The target was a bacterial DUF2325 domain-containing protein.

Target sequence: MCVAVIGGVRRLGPHYLRAAERMGVELRLFNEPGAEMADKLYRADAMIIFTNMVSHNGRRLAKKAAKLHGIPVFMHHACGLCTLRECLNCLKIVSDASSGGRCS

Starting binder: GNLKKEIKREFKKLEKVLRKNMKDKKLVKRIMKALSHIEKVVANGASLEKLMKLLVKRIKREVRSGKKLIKRLMKRLKRKMAALIEEEDNQ

Predicted starting complex, target first:
Amino acid sequence: MCVAVIGGVRRLGPHYLRAAERMGVELRLFNEPGAEMADKLYRADAMIIFTNMVSHNGRRLAKKAAKLHGIPVFMHHACGLCTLRECLNCLKIVSDASSGGRCS
Amino acid sequence: GNLKKEIKREFKKLEKVLRKNMKDKKLVKRIMKALSHIEKVVANGASLEKLMKLLVKRIKREVRSGKKLIKRLMKRLKRKMAALIEEEDNQ
Repeated sequence: MCVAVIGGVRRLGPHYLRAAERMGVELRLFNEPGAEMADKLYRADAMIIFTNMVSHNGRRLAKKAAKLHGIPVFMHHACGLCTLRECLNCLKIVSDASSGGRCS
Repeated sequence: GNLKKEIKREFKKLEKVLRKNMKDKKLVKRIMKALSHIEKVVANGASLEKLMKLLVKRIKREVRSGKKLIKRLMKRLKRKMAALIEEEDNQ
């Protein structure tokens, strides 16, 4: 599962990546929407926008890009590891259903 | 407001039905937690639509019976959540 994260605290980047890795999730981190984001959204399954760290125009561009790629968006003002983990847990419930997952 | 109370009632109804029709009670708890989180942080109606479709697909895989009732409850819940998003966008 691959999730794009827009915004967040730059210094927390390595912490975001480690938390997601422990959960089996690939994160793609972006400080703001831009051309590199559009190129790297292919095959992303979802987007998380940490709104306190993203301009109003940035939020609009990110949501537009997510719509074009047909992926769901979470938005939240708090950008801590707890918020990230909650979002990823939710997406894992949904993704496990999609991927067909478990062989017994 | 009133929509938040209605959504809370729908969560209770859905949880009762899931507990009756799903063996894995931990999974019921995880699904209800995911729904609560979606209500809190979903960005727009299009995202809500996609997430709810996937959750319905997951739930239908896991239940023994009651799929029609569950689908109806999920549709009603989705509609109320969409109305809440629209209400907040107009603020």

All structures here were modelled, and every binding outcome is a prediction drawn from them rather than a measurement.

The first variant tried L54→H, and predicted binding dropped sharply. Binder L54 had rested against the target's V94, and with histidine there the model found no reliable way to dock the binder. A polar ring was probably a poor partner for valine's greasy side chain.

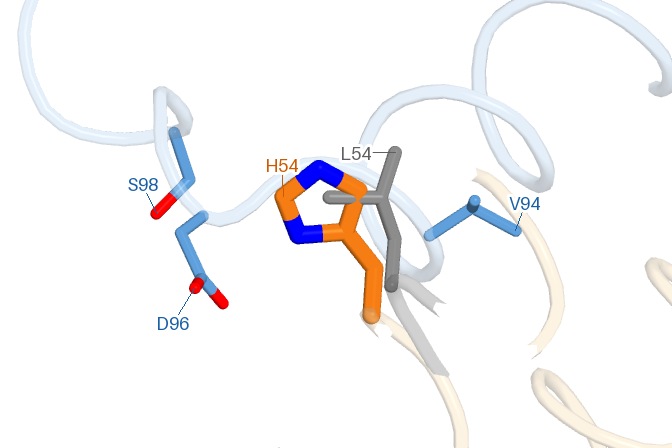
Binder swap L54→H near target V94, D96 and S98, with the old side chain gray, the new one orange and target residues blue. Throughout, dashed lines are the polar contacts of just the one model drawn; the text counts only contacts that most of the models share.

Consider A43→P, which worsened modelled binding. This loop residue still touched target V73 and M75, but its backbone hydrogen bond to V73 disappeared, and binder I38 lost contact with target F74. Proline has no backbone NH to donate, which likely spoiled the pairing with the target's strand.

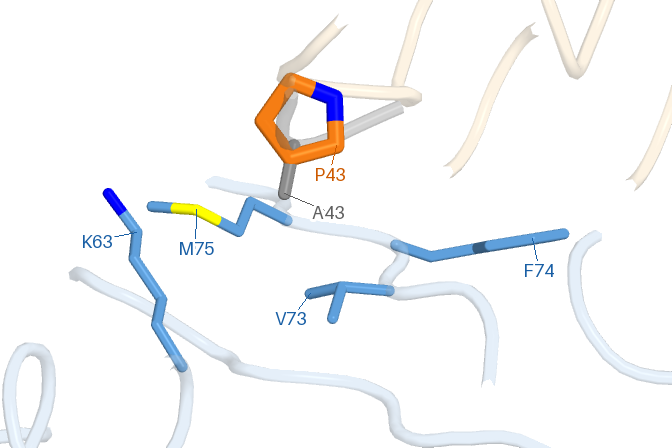
A43→P beside target V73, F74 and M75.

With S47→A, the binder was predicted to grip the target far worse. The serine had sat against target P72 and V73 and hydrogen-bonded to the V73 backbone. The alanine variant had no dependable docking position, suggesting that this one hydroxyl helped anchor the binder.

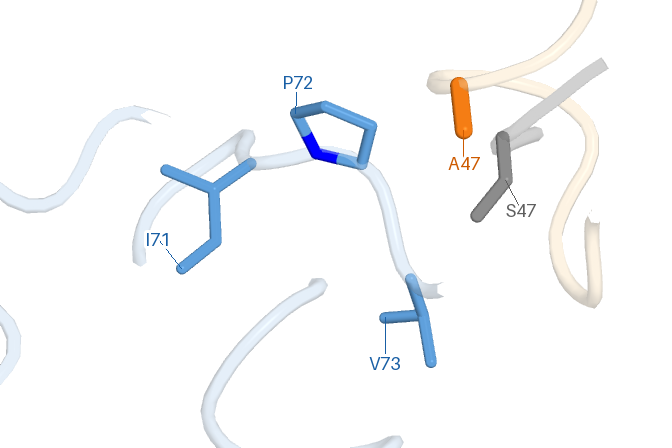
S47→A beside target I71, P72 and V73.

Carrying H37→W, the design was probably a stronger binder than its parent. Histidine had touched target E86 and C87 and hydrogen-bonded to the C87 backbone. Tryptophan gave up that bond but spread across T83, E86, C87 and C90, so covering more of the target's helix apparently outweighed the loss. This became the parent.

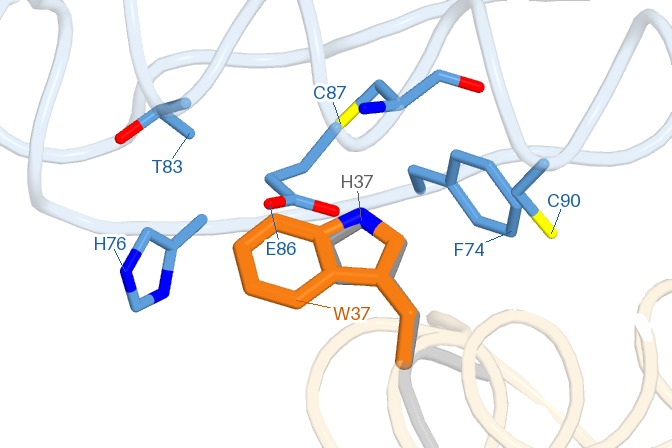
H37→W among target T83, E86, C87 and C90.

So here was the deal with A34→M, W37→H and L54→M: predicted binding was much weaker. M34 reached beyond target C90 to I93 and V94, while M54 stayed on V94. H37 lost target T83 but found F74 and a hydrogen bond to H76, and binder I38 came off C90. Giving up tryptophan may have hurt, but the swaps couldn't be judged separately.

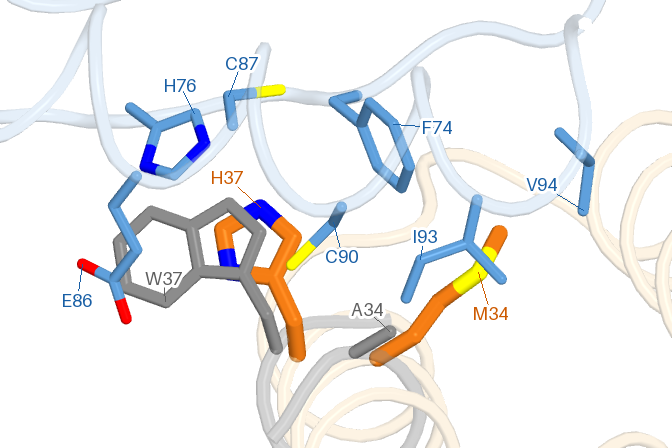
W37→H and A34→M near target H76, C90, I93 and V94.

Next came W37→I, L51→I and R61→Y, and binding fell steeply, per the model. I37 kept only target E86 and C90, though I51 added V94 to its contacts with P72 and F74. Y61 lost arginine's hydrogen bond to the target's D96 backbone and merely grazed G100. Thinner coverage at 37 and the missing bond were both plausible causes.

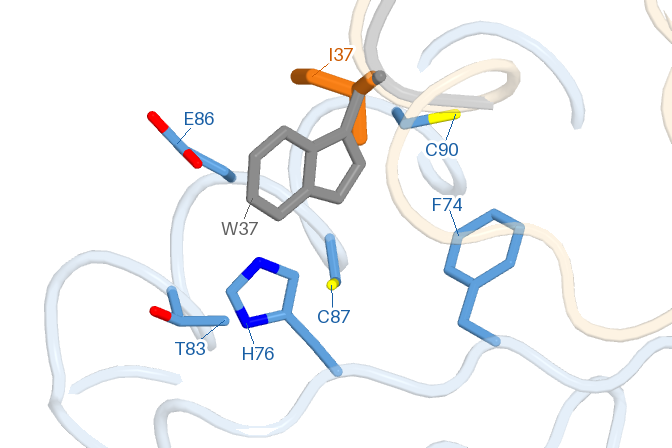
W37→I near target T83, E86, C87 and C90.

Take A34→M, W37→H and V41→H, which left predicted binding about unchanged. M34 and H37 made the same contacts as in the earlier variant that paired them. H41 left target F74, kept the backbone pairing with M75, and added hydrogen bonds to H76 and the M75 backbone. Those bonds may have offset a cost elsewhere, though this variant also differed from the earlier one in retaining L54.

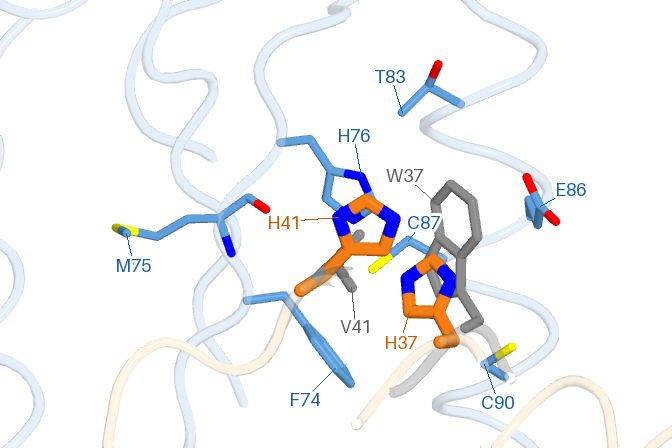
W37→H and V41→H around target F74, M75 and H76.

With V41→H alone, the modelled grip was about the same. Histidine held on to target M75 and H76 but lost F74, while binder W37 picked up F74 and H76. It looked like an even trade, and the swap wasn't kept.

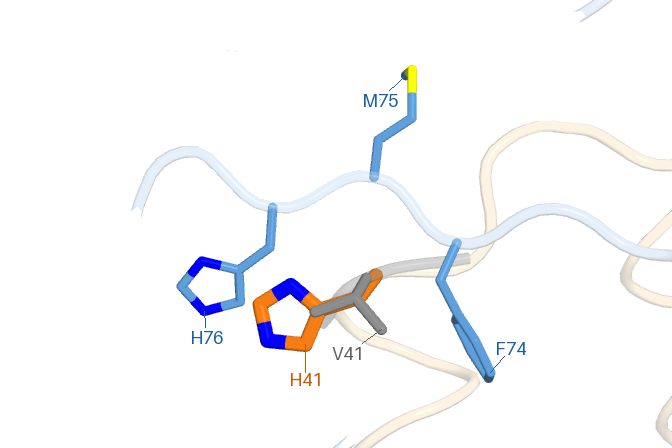
V41→H beside target F74, M75 and H76.

Carrying V41→L, A43→L and L54→Q, the design was probably a far weaker binder than the parent. It had no credible bound arrangement. The leucines may have crowded the backbone pairing with target M75 and V73, while glutamine, like histidine before it, brought a polar group to V94.

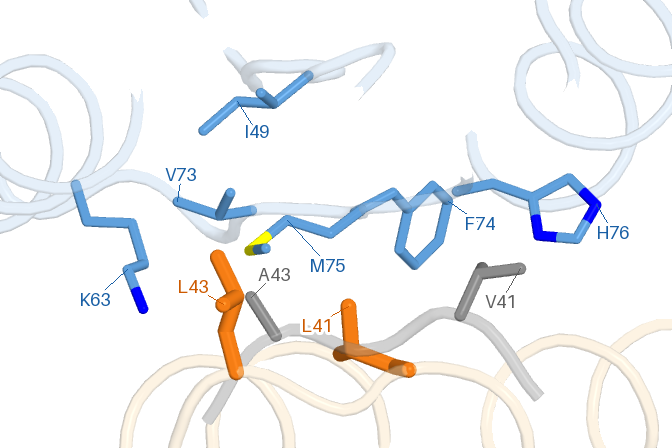
V41→L and A43→L, laid onto the parent's pose, near target V73, F74, M75 and H76.

As for R30→A, A34→Y and R58→I, that variant was predicted to bind much worse, and its placement was uncertain. The parent's R30 had touched target I93, A34 had sat on C90, and R58 had bonded to the I93 backbone and formed a salt bridge with D96. Isoleucine can make neither polar link, and tyrosine may have been too bulky, but the blame couldn't be divided.

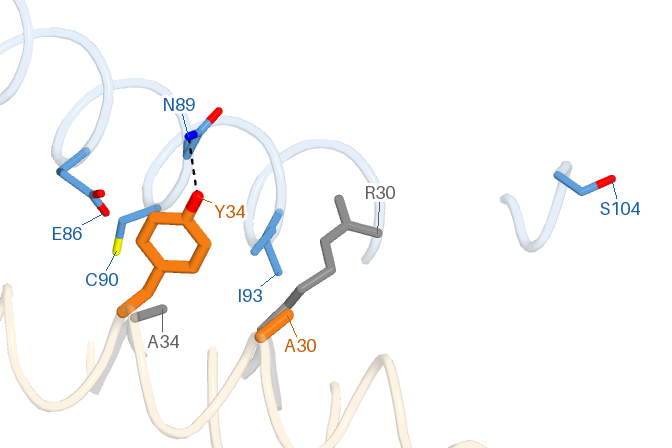
A34→Y and R30→A near target E86, C90 and I93.

Another variant tried R30→K, V41→H and L54→M, and computed binding rose. K30 stayed against target I93, and M54 extended from V94 to S95. H41 again paired with M75 while binder W37 gained F74 and H76. Since V41→H alone had been neutral, the gain seemed to need one or both of the other swaps, perhaps methionine's longer nonpolar reach. All three went into the new parent.

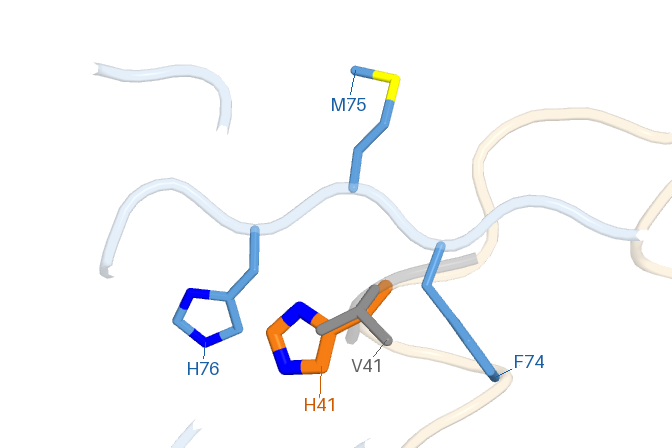
V41→H next to target F74, M75 and H76.

Consider I31→A, V42→I and L55→R, which badly weakened predicted binding and left no trustworthy complex. Binder I31 had only brushed target I93, and V42 had skimmed V73 and F74, whereas L55 had pressed against V94. A charge on that nonpolar patch was a natural suspect, although trimming I31 could also have loosened the binder's own fold.

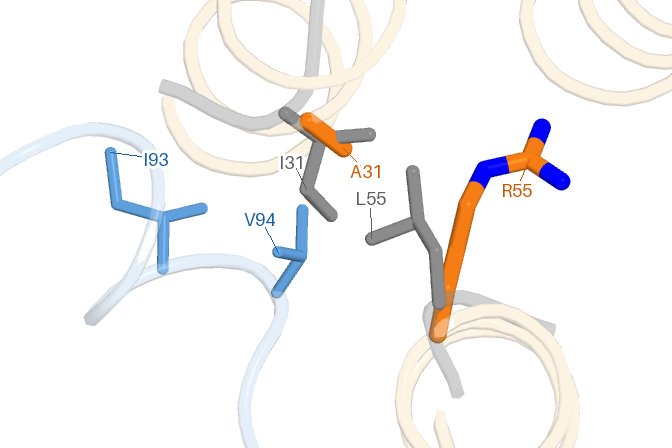
L55→R and I31→A near target I93 and V94.

With S47→W, the binder was expected to hold the target far less well. As with alanine, no convincing docking emerged. Both swaps removed the hydroxyl that bonded to the target's V73 backbone, so the site apparently wanted serine's small polar side chain, and bulk was no substitute.

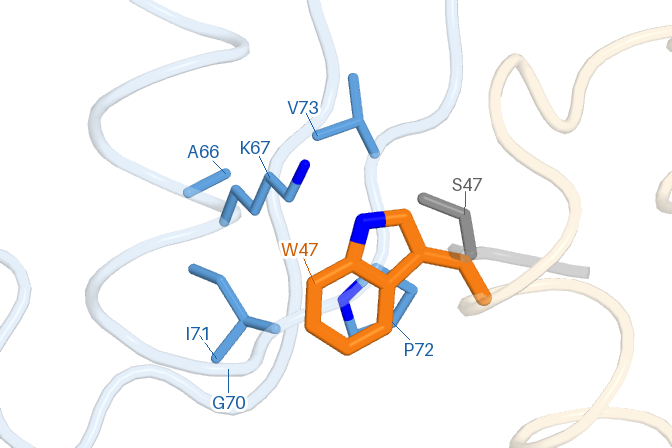
S47→W near target G70, I71, P72 and V73.

Carrying H41→D, the design was probably a much weaker binder than the parent. Aspartate kept the backbone pairing with target M75 and the contact with H76, even adding a hydrogen bond to H76, so the contacts didn't explain the drop. One possibility is the cost of partly burying a negative charge where neutral residues had been tolerated.

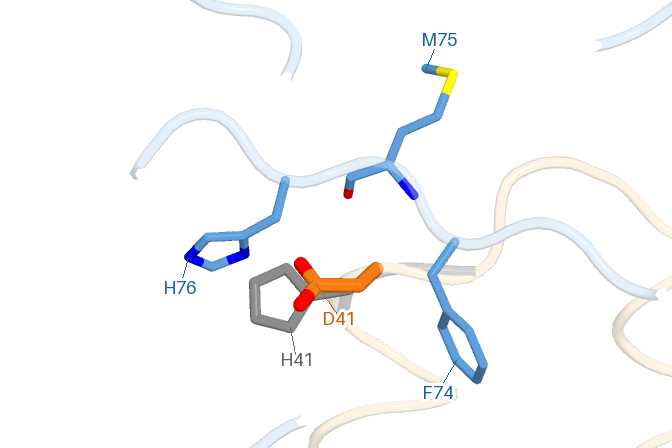
H41→D beside target F74, M75 and H76.

Here was the story with V42→I, L55→M and R61→N: modelled binding was far worse. I42 settled against target F74 and M55 stayed on V94, but N61 lost arginine's salt bridge to D96. The binder also shifted, with W37 leaving target H76, T83 and E86 for L91. That displacement may have mattered, though which swap caused it was unclear.

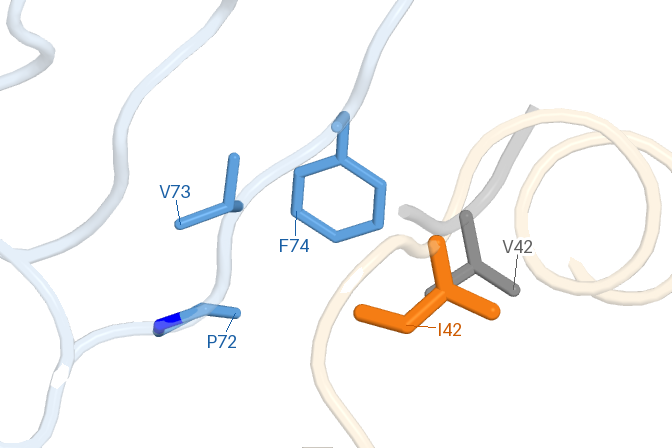
V42→I near target P72, V73 and F74.

Then came K50→L, R58→K and E62→D, and binding held steady, per the model. L50 traded a hydrogen bond to the target's G70 backbone for contact with I71, keeping P72. K58 lost the D96 salt bridge but bonded to the backbones of I93 and S95. D62 no longer sat near the like-charged target D96, so reduced repulsion may have balanced the losses. The parent stayed.

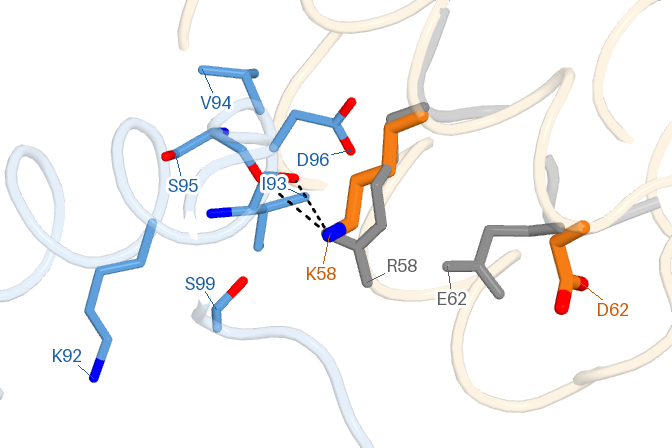
R58→K and E62→D near target I93, S95 and D96.

Take R61→H, which made little difference to predicted binding. The salt bridge to target D96 vanished, and histidine found no lasting partner. That bridge was apparently dispensable, perhaps because binder R58 also served D96. This suggested that the earlier drops involving R61 owed more to the accompanying swaps.

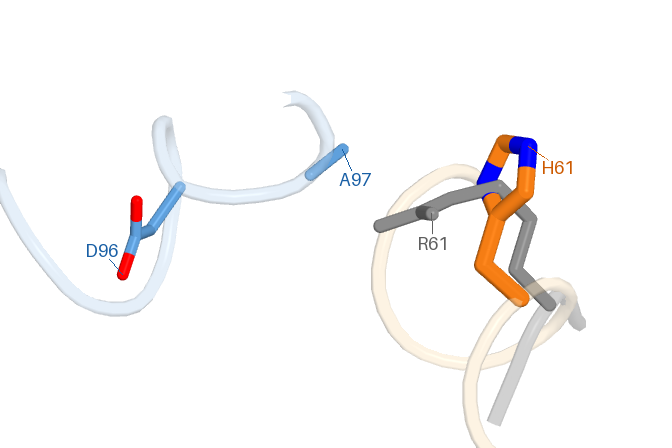
R61→H near target D96 and A97.

With A34→T, I38→L and H41→Y, the computed grip was much worse. T34 lost target I93 and L38 lost C90, while Y41 kept the M75 pairing and hydrogen-bonded to H76. Binder W37 also slipped off T83, and S47 lost its snug fit against V73. Looser packing along the target's helix may have outweighed the new bond.

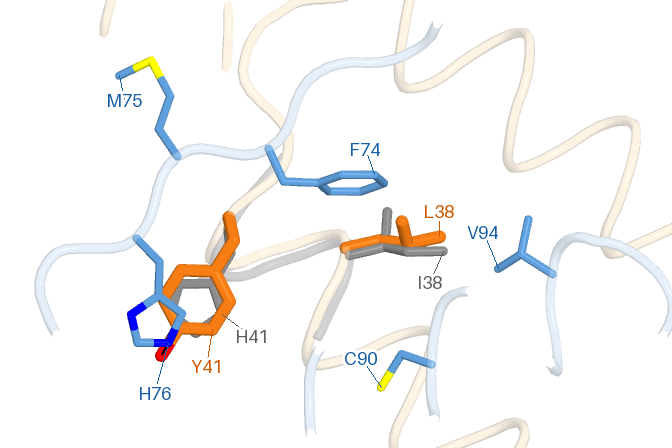
H41→Y and I38→L near target F74, M75, H76 and C90.

Carrying W37→H, N44→D and M54→L, the design was probably no different a binder from the parent. H37 gave up target T83, and L54 gave up S95, while position 44 still only grazed K63. Both H37 and H41 now hydrogen-bonded to target H76, and H41 gained F74, which may have compensated for the missing tryptophan. The swaps weren't kept.

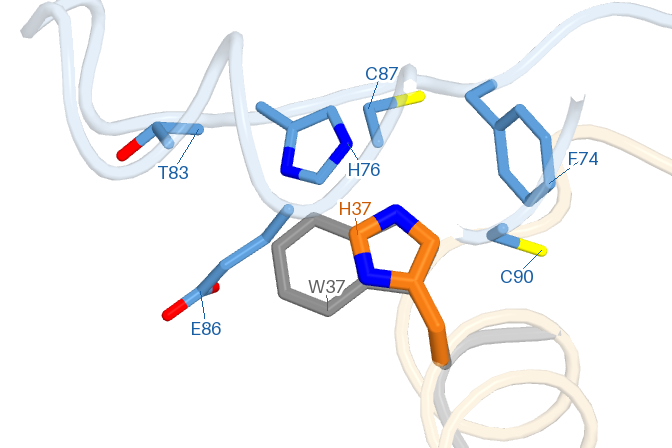
W37→H among target F74, H76, E86, C87 and C90.

The best design overall therefore carried R30→K, H37→W, V41→H and L54→M. It had a confidently modelled interface and was predicted to bind better than the start.

Final binder: GNLKKEIKREFKKLEKVLRKNMKDKKLVKKIMKALSWIEKHVANGASLEKLMKMLVKRIKREVRSGKKLIKRLMKRLKRKMAALIEEEDNQ

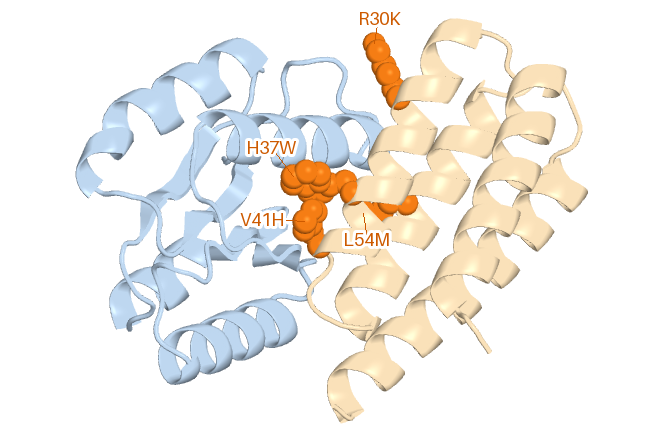
The final complex, with the target pale blue, the binder pale orange and side chains that differ from the start as orange spheres.

The predictions favored a binder that paired with the target's V73–M75 strand through the backbones of residues 41 and 43, with S47 supplying a hydroxyl to V73. Position 41 accepted valine or histidine. At 37, tryptophan's broad coverage of the target's T83–C90 stretch gave the only gain traced to a single swap, although variants with histidines at both 37 and 41 kept pace with their parents.

The favored design also kept nonpolar side chains against target F74, C90 and V94: A34, I38, L51 and L55, with methionine or leucine at 54. A positive residue at 58 bonded to the target's I93 backbone, while the salt bridge from 61 looked optional. The swaps to avoid, by these predictions, were proline at 43, aspartate at 41, alanine or tryptophan at 47 and histidine at 54, and probably other polar or charged side chains facing V94.